# Antibody mutations against homeodomain-only protein

Target, homeodomain-only protein from Teleostei: MSANGNAALGVRLTEDQVKVLEENFTKVSKHPDETTLMLIAAECGLSEEQTAVWFRMRNAQWRKAEGLPAELGSVKD

Starting Fv, with heavy (H:) and light (L:) chains each numbered sequentially: VH: EVQLVQSGPELKKPGASVKVSCKASGYTFTKYLLNWVRQAPGQGLEWMGWILPKNGKLTYADDFKGRFVFSLDTSVSTAYLQISSLKAEDTAVYYCERPRLRSNWGQGTLVTVSS VL: DIQVTQSPSSLSASVGDRVTITCITSTDENVLANWYQQKPGKVPKLLISGTSNLKPGVPSRFSGSGSGTDFTLTISSLQPEDVATYYCLQQKGALFTFGQGTKVEIK

Predicted complex (target, then binder):
């Protein structure tokens, strides 16, 4: 879990923002569609681009932890 | 301080229209989603839909597709709910809300529809 | 749209009791539950977001849990100021639905 700032994002996330992002990743979708991404961004006060980057990075961490190839573009829930 | 300030109570006759306003302050209006929620007297909360001030994208709950219209004026950080062809069953308190962990509620607007 | 069944519709308990309110959805995947409190004559307020995240300033006696179709709000030790109606708001993607509410009273 990334509880504090993330260099790849270029912005430090609050604990509350990380909680919202993690809930969506673990309980809703690892690959949110455009509308879901917009809603998550609007709940966090982030741009859609920042939110998409977070999900890409979080997916890479998840794939590594699961032993999946790093180049797998996306894994559907 | 984040505030959502709604317009005052309305008394209307059936068949009329009403427009409820929700003015936001203390945050960047275009960064956050807004919900509209209805509560009829003595009843529970009903989610009506949301609107995204960034681009005007919106969704209505099934029961609110038709006579209920969400709109925005981002130049004054204000969201609107318009209800046309008012019916007695539209009598309720109408709330705007910024949802989730940054939740703030407007004070509610009572709309009363009676002959 | 999501169908939501919240139970019980009302309950009466003593100060200090553990109170559990449940919210069951018609869909069995990818749902988050949010919990709201509405005290008599007041606007609603968020207690718990995203199933288990307590909003800052909400007393720690409130907790949320659940997954799949079953979600719960727990008050570990009921206090007099907890007299209110509690609503779950189920969220699936862009769609939200309130439960019918649970009125909590002190006996």
């Amino acid at each position: 879990m990334s509880a504090n700032g993330n260099a790849a994002l270029g912005v430090r996330l609050t604990e509350d923002q990380v909680k919202v992002l993690e809930e969506n990743f673990t309980k809703v979708s690892k690959h949110p569609d455009e509308t879901t991404l917009m809603l998550i961004a609007a709940e966090c006060g982030l741009s859609e681009e920042q939110t998409a980057v977070w999900f890409r990075m979080r997916n890479a961490q998840w794939r590594k932890a699961e032993g999946l190839p790093a180049e797998l573009g996306s894994v559907k829930d | 301080e984040v505030q959502l300030v709604q317009s005052g109570p309305e008394l209307k006759k059936p068949g009329a229209s009403v427009k409820v306003s929700c003015k936001a302050s203390g945050y960047t209006f275009t960064k956050y989603l807004l919900n509209w929620v209805r509560q009829a007297p003595g009843q529970g909360l009903e989610w009506m839909g949301w609107i995204l001030p960034k681009n005007g994208k919106l969704t209505y709950a099934d029961d609110f597709k038709g006579r209920f219209v969400f709109s925005l004026d981002t130049s004054v950080s204000t969201a609107y709910l318009q209800i046309s062809s008012l019916k007695a069953e539209d009598t309720a308190v109408y709330y705007c809300e910024r949802p989730r962990l940054r939740s703030n509620w407007g004070q509610g607007t009572l709309v009363t529809v009676s002959s | 749209d999501i169908q939501v069944t919240q139970s019980p519709s009302s309950l009466s308990a003593s100060v200090g009791d553990r109170v559990t309110i449940t919210c069951i959805t018609s869909t069995d995947e990818n749902v988050l539950a949010n919990w709201y409190q509405q005290k008599p004559g007041k606007v609603p307020k968020l207690l718990i977001s995203g199933t288990s995240n307590l909003k800052p300033g909400v007393p720690s006696r409130f907790s949320g849990s659940g997954s799949g179709t079953d979600f719960t709000l727990t008050i570990s030790s009921l206090q007099p100021e907890d007299v209110a109606t509690y609503y779950c708001l189920q969220q699936k993607g862009a769609l939200f639905t309130f439960g019918q509410g649970t009125k909590v009273e002190i006996k």

All structures and binding changes here were predicted by a computational model, not measured.

## The heavy-chain loops and CDR-L1

Step 1. Adding H:L33Y + H:L101I was predicted to tighten binding. In CDR-H1, H:Leu33 had touched only target Leu39, whereas the larger tyrosine also reached Ala42 and Glu43. In CDR-H3, H:Ile101 kept the leucine's contacts with target Asp16 and Val20. Elsewhere, L:Gly50 gained a backbone hydrogen bond to target Lys27, and L:Phe96 met Leu39. Broader packing plausibly helped, though neither mutation could be credited alone. This variant became the template for further mutations.

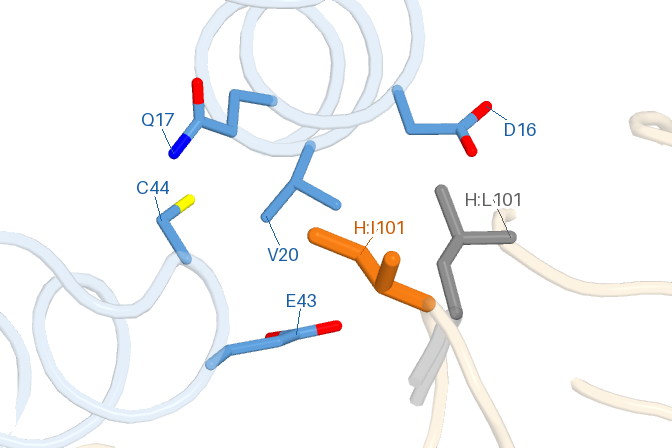
H:L101I beside target Asp16, Val20 and Cys44, with the old side chain gray, the new one orange and target residues blue. The close-ups each come from a single predicted structure, whose polar contacts are dashed; the text goes by what most predictions agree on, which may be fewer bonds.

Step 2. H:K31N + L:N30G + L:K92R probably impaired binding, according to the model. H:Lys31 had rested on target Gly45 and L:Asn30 on Val28, and their shorter replacements only grazed the surface. Position L:92 made no lasting contact with either side chain. The cause was not isolated, and the template was kept.

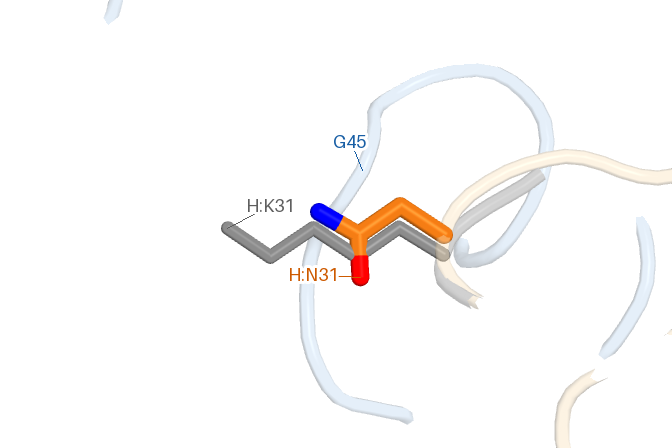
H:K31N beside target Gly45.

Step 3. Against the target, the H:Y33L + L:N30G variant was predicted to perform on par with the template. H:Leu33 held target Leu39 but gave up Ala42 and Glu43, and L:Gly30 only brushed Lys27 and Val28. Other contacts disappeared too, including the L:Gly50 hydrogen bond, while a new one from H:Arg102 to target Thr14 may have compensated. Neither mutation was carried forward.

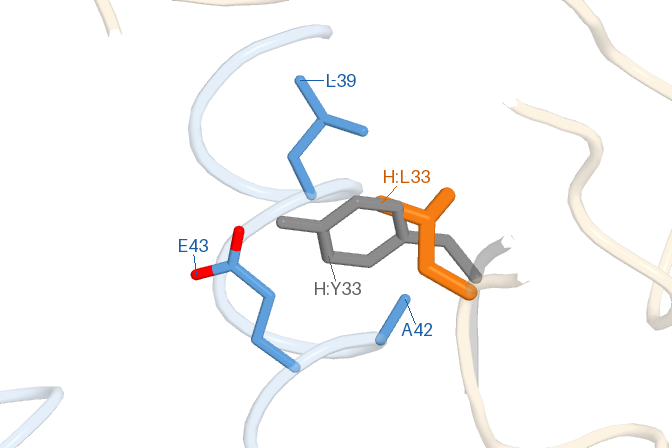
H:Y33L with target Leu39, Ala42 and Glu43.

## The target surface from Asp16 to Val28

Step 4. Note on H:Y32G + L:N30D + L:G50E: predicted binding went down sharply. In the template, H:Tyr32 lay against target Glu43 and Gly45, L:Asn30 touched Val28, and L:Gly50 bonded to Lys27. The variant could not be placed reliably, so its contacts were unknown. Removing an aromatic ring and adding negative charges near an acidic surface were both plausible causes. The variant was dropped.

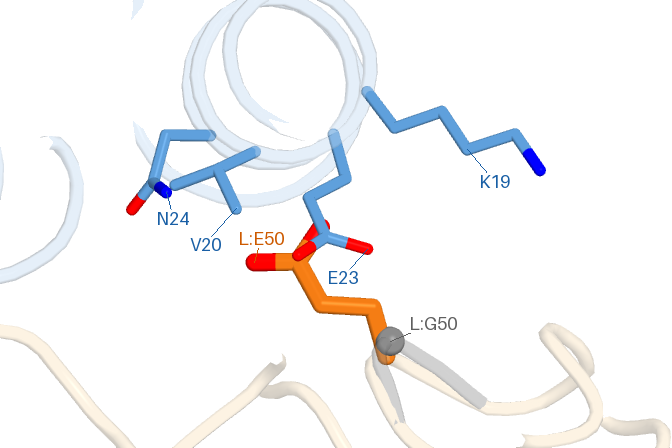
L:G50E, with the variant overlaid on the template's pose, near target Lys19, Val20, Glu23 and Asn24.

Step 5. Adding H:K54T + H:I101R was expected to weaken binding. H:Arg101 formed a salt bridge with target Asp16, but lost the isoleucine's packing on Val20 and brought positive charge close to Lys19. H:Thr54 lost a marginal contact with target Ser47, and L:Leu32 came off Glu23. The new ion pair may not have repaid the lost packing and added repulsion. The template stayed.

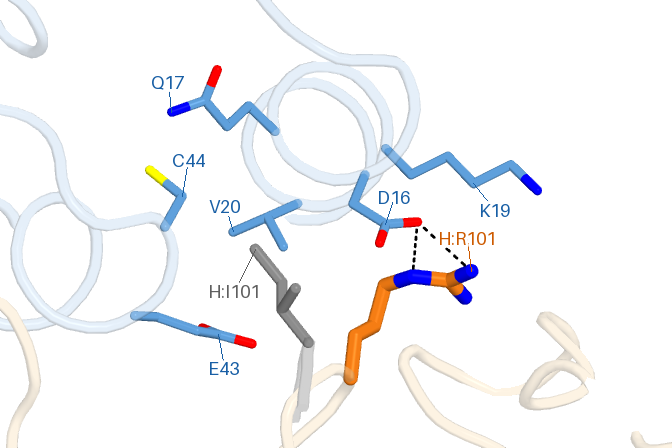
H:I101R among target Asp16, Lys19 and Val20.

Step 6. In the model, L:L32K probably impaired binding. The CDR-L1 leucine had lain across target Glu23, Lys27 and Val28. Lysine kept only Val28 of these and added a hydrogen bond to Asn24, while the L:Gly50 bond to Lys27 vanished. The site seemed to prefer a nonpolar side chain, which can pack against the carbon stems of charged residues. Leucine was retained.

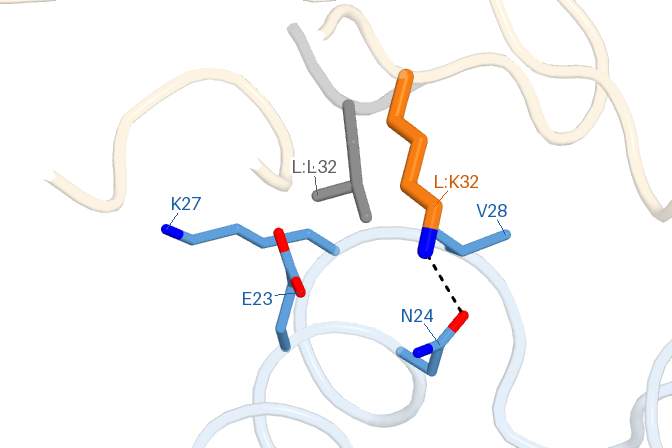
L:L32K with target Glu23, Asn24, Lys27 and Val28.

Step 7. The L:N30S + L:S49H + L:G50N variant performed worse than the template in the prediction. Previously, L:Asn30 had met target Val28, framework residue L:Ser49 had skimmed Glu23, and L:Gly50 had bonded to Lys27. No dependable binding arrangement emerged for the variant, so crowding by the enlarged neighbours at L:49 and L:50 remained a guess. It was set aside.

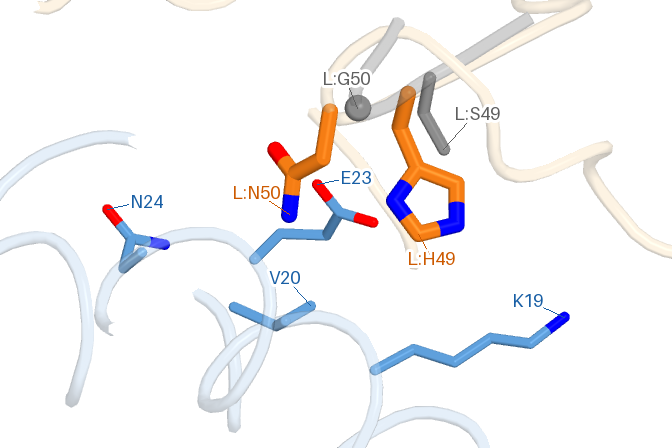
L:G50N and L:S49H near target Lys19, Val20, Glu23 and Asn24.

Step 8. Note on H:T59V + H:I101D + L:G50N: computed binding fell steeply. H:Thr59 had no stable target contact, but the other mutations replaced the isoleucine on target Asp16 and Val20 and the glycine bonded to Lys27. The modelled complex was too uncertain to read. Aspartate at H:101 could have repelled Asp16 while offering little to Val20, although its share of the loss was unknown. Nothing was kept.

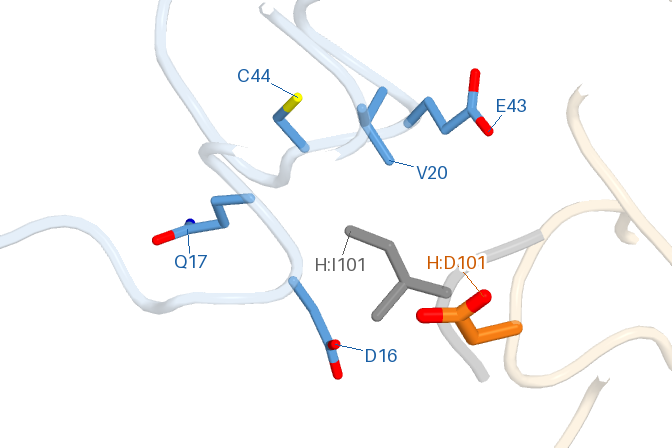
H:I101D near target Asp16, Val20 and Glu43.

Step 9. Adding L:G50Q alone was predicted to make binding weaker. Glutamine settled against target Val20 and Glu23, but the backbone bond to Lys27 was lost. Target Glu23 also lost its salt bridge with H:Arg100 and its hydrogen bond with L:Asn53, and L:Asn30 left Val28. A side chain at this CDR-L2 position apparently disrupted a polar network that glycine left room for. Glycine stayed.

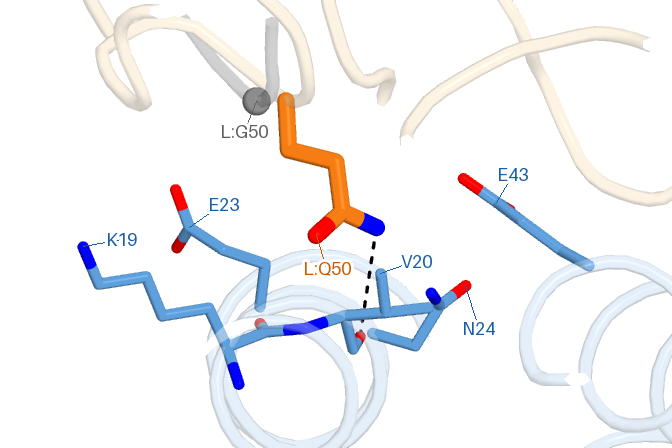
L:G50Q with target Val20, Glu23 and Glu43.

## Around target Lys27 and Thr35 to Gly45

Step 10. H:L52I + L:S52D + L:A94T probably improved binding, as modelled. In CDR-H2, H:Ile52 kept target Met38 and added Ala42. L:Asp52 turned the serine's glancing contact with target Lys27 into a salt bridge. In CDR-L3, L:Thr94 extended the alanine's contact with Leu39 to Thr35 and Thr36. H:Tyr33 also gained a hydrogen bond between its backbone and that of target Ala42. Branched side chains fitting the helix and a complementary charge could each have contributed. All three mutations entered the template.

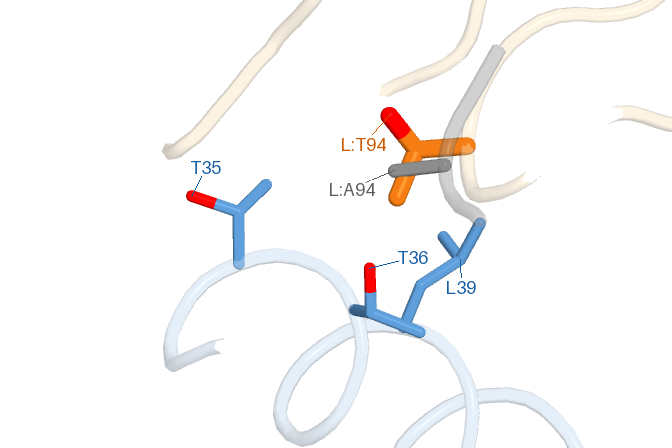
L:A94T with target Thr35, Thr36 and Leu39.

Step 11. Against the target, the L:G50K variant was computed to perform worse than the new template. Lysine preserved the backbone bond to target Lys27, leaned on Glu23 and formed a salt bridge with Glu43, and L:Asn53 gained packing on Glu23. However, the H:Arg100 bridge to Glu23 broke again, and L:Asn30 and L:Leu32 lost contacts with Val28 and Glu23, respectively. Even a favorable charge seemed not to make up for disturbing its neighbours. The mutation was discarded.

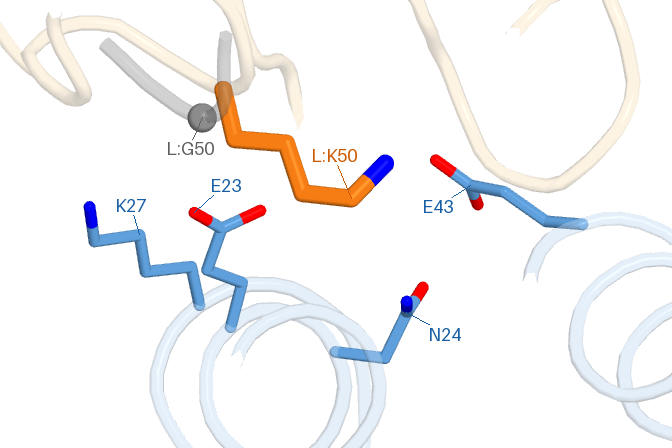
L:G50K among target Glu23, Lys27 and Glu43.

Step 12. Note on H:K31N: predicted binding stayed about level. Lysine and asparagine both only skirted target Ala41, Ala42 and Gly45, as might be expected at a tolerant edge position. This suggested that the loss in step 2 involved the light-chain mutations, although the template had changed since. H:Lys31 remained.

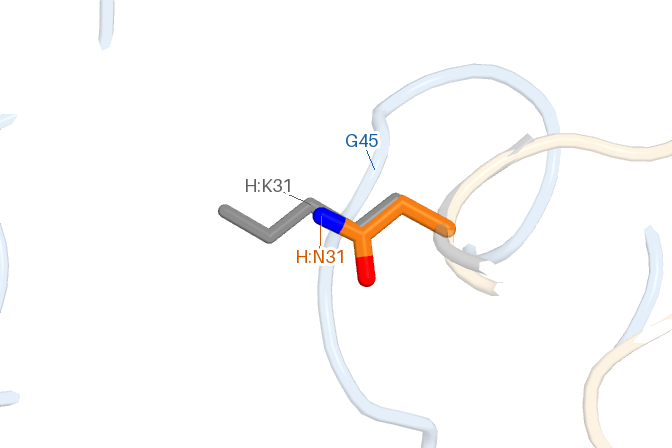
H:K31N next to target Gly45.

## CDR-L2 and the heavy-chain contacts

Step 13. Adding L:K55E was predicted to make binding tighter. Neither side chain touched the target consistently, so direct contacts did not explain the result. Elsewhere, H:Arg100 gained packing on target Val20, and H:Ile101 on Cys44. The charge reversal may have acted indirectly, by shifting how CDR-H3 sat. The mutation joined the template.

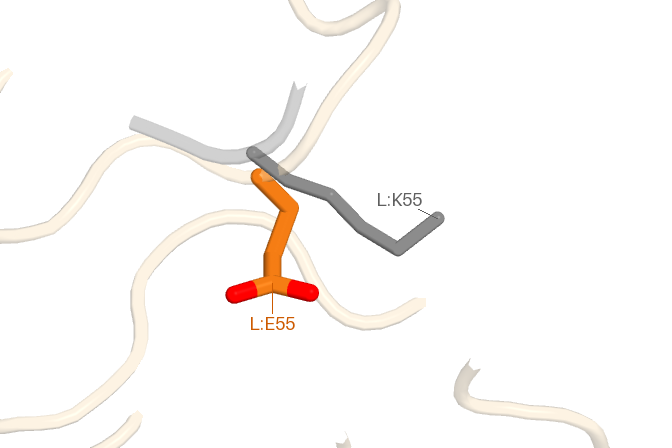
L:K55E, with no target residue near enough to be drawn.

Step 14. L:G50E probably impaired binding in the model. In place of the glycine's backbone bond to target Lys27, glutamate pressed on Glu23 and sat near the like charges of Glu23 and Glu43. L:Asp52 also ended up close to Glu23, whose bridge with H:Arg100 was lost. Glutamine, lysine and glutamate had each broken that bridge, which pointed to bulk as the shared problem, with repulsion added here. The template was unchanged.

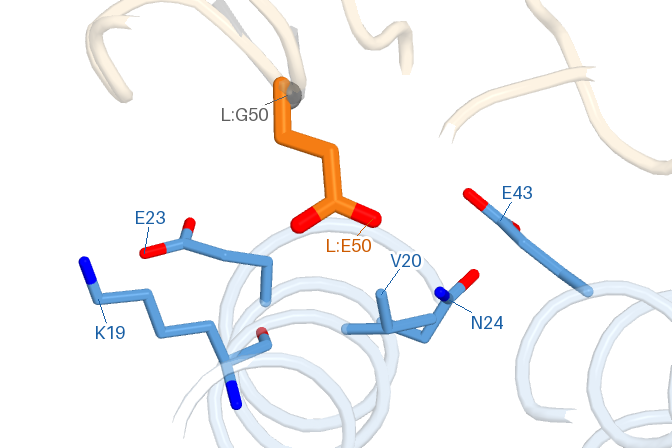
L:G50E with target Val20, Glu23 and Glu43.

Step 15. Against the target, the H:Y33L + H:I101L variant was predicted to perform far worse than the template. H:Leu33 retained target Leu39 but lost Ala42, Glu43 and the backbone hydrogen bond. H:Ile101 had nestled among target Asp16, Gln17, Val20 and Cys44, whereas leucine lay on Glu23 and Asn24, suggesting a shifted pose. H:Trp50 also lost Thr35, and H:Arg100 lost Val20. The reversal supported the pair from step 1 without separating their contributions, and was not kept.

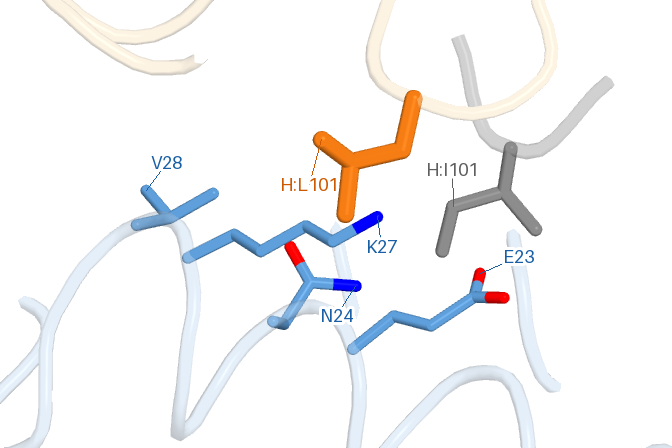
H:I101L, with the template overlaid on the variant's pose, near target Glu23, Asn24, Lys27 and Val28.

## The whole interface

The best design was the template from step 13, predicted to bind far better than the start. It carried H:L33Y + H:L52I + H:L101I + L:S52D + L:K55E + L:A94T.

Final sequence: VH: EVQLVQSGPELKKPGASVKVSCKASGYTFTKYYLNWVRQAPGQGLEWMGWIIPKNGKLTYADDFKGRFVFSLDTSVSTAYLQISSLKAEDTAVYYCERPRIRSNWGQGTLVTVSS VL: DIQVTQSPSSLSASVGDRVTITCITSTDENVLANWYQQKPGKVPKLLISGTDNLEPGVPSRFSGSGSGTDFTLTISSLQPEDVATYYCLQQKGTLFTFGQGTKVEIK

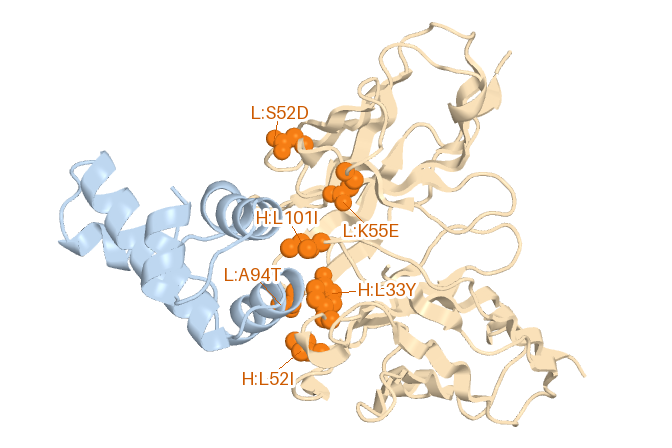
The final complex, with the target pale blue, the binder pale orange and side chains that differ from the start as orange spheres.

The predictions favored aromatic and branched side chains over the target helix bearing Met38, Leu39 and Ala42, supplied by H:Tyr33, H:Trp50, H:Ile52, L:Thr94 and L:Phe96. They also favored nonpolar packing by H:Ile101 near target Val20 and by L:Leu32 near Val28. Polar partners completed the interface: H:Arg100 bridged target Glu23 and Glu43, L:Asn53 bonded to Glu23, and L:Asp52 paired with Lys27. Several of these residues were never varied, or changed only in groups, so their individual roles were inferred from contacts. Away from the contact surface, glutamate was preferred to lysine at L:55.

The most consistent preference was for glycine at L:50, since every variant that replaced it fared worse. The predictions also disfavored lysine at L:32 and the combinations that put a charge at H:101. A new salt bridge or hydrogen bond did not improve predicted binding when it came at the expense of existing packing or the network around target Glu23.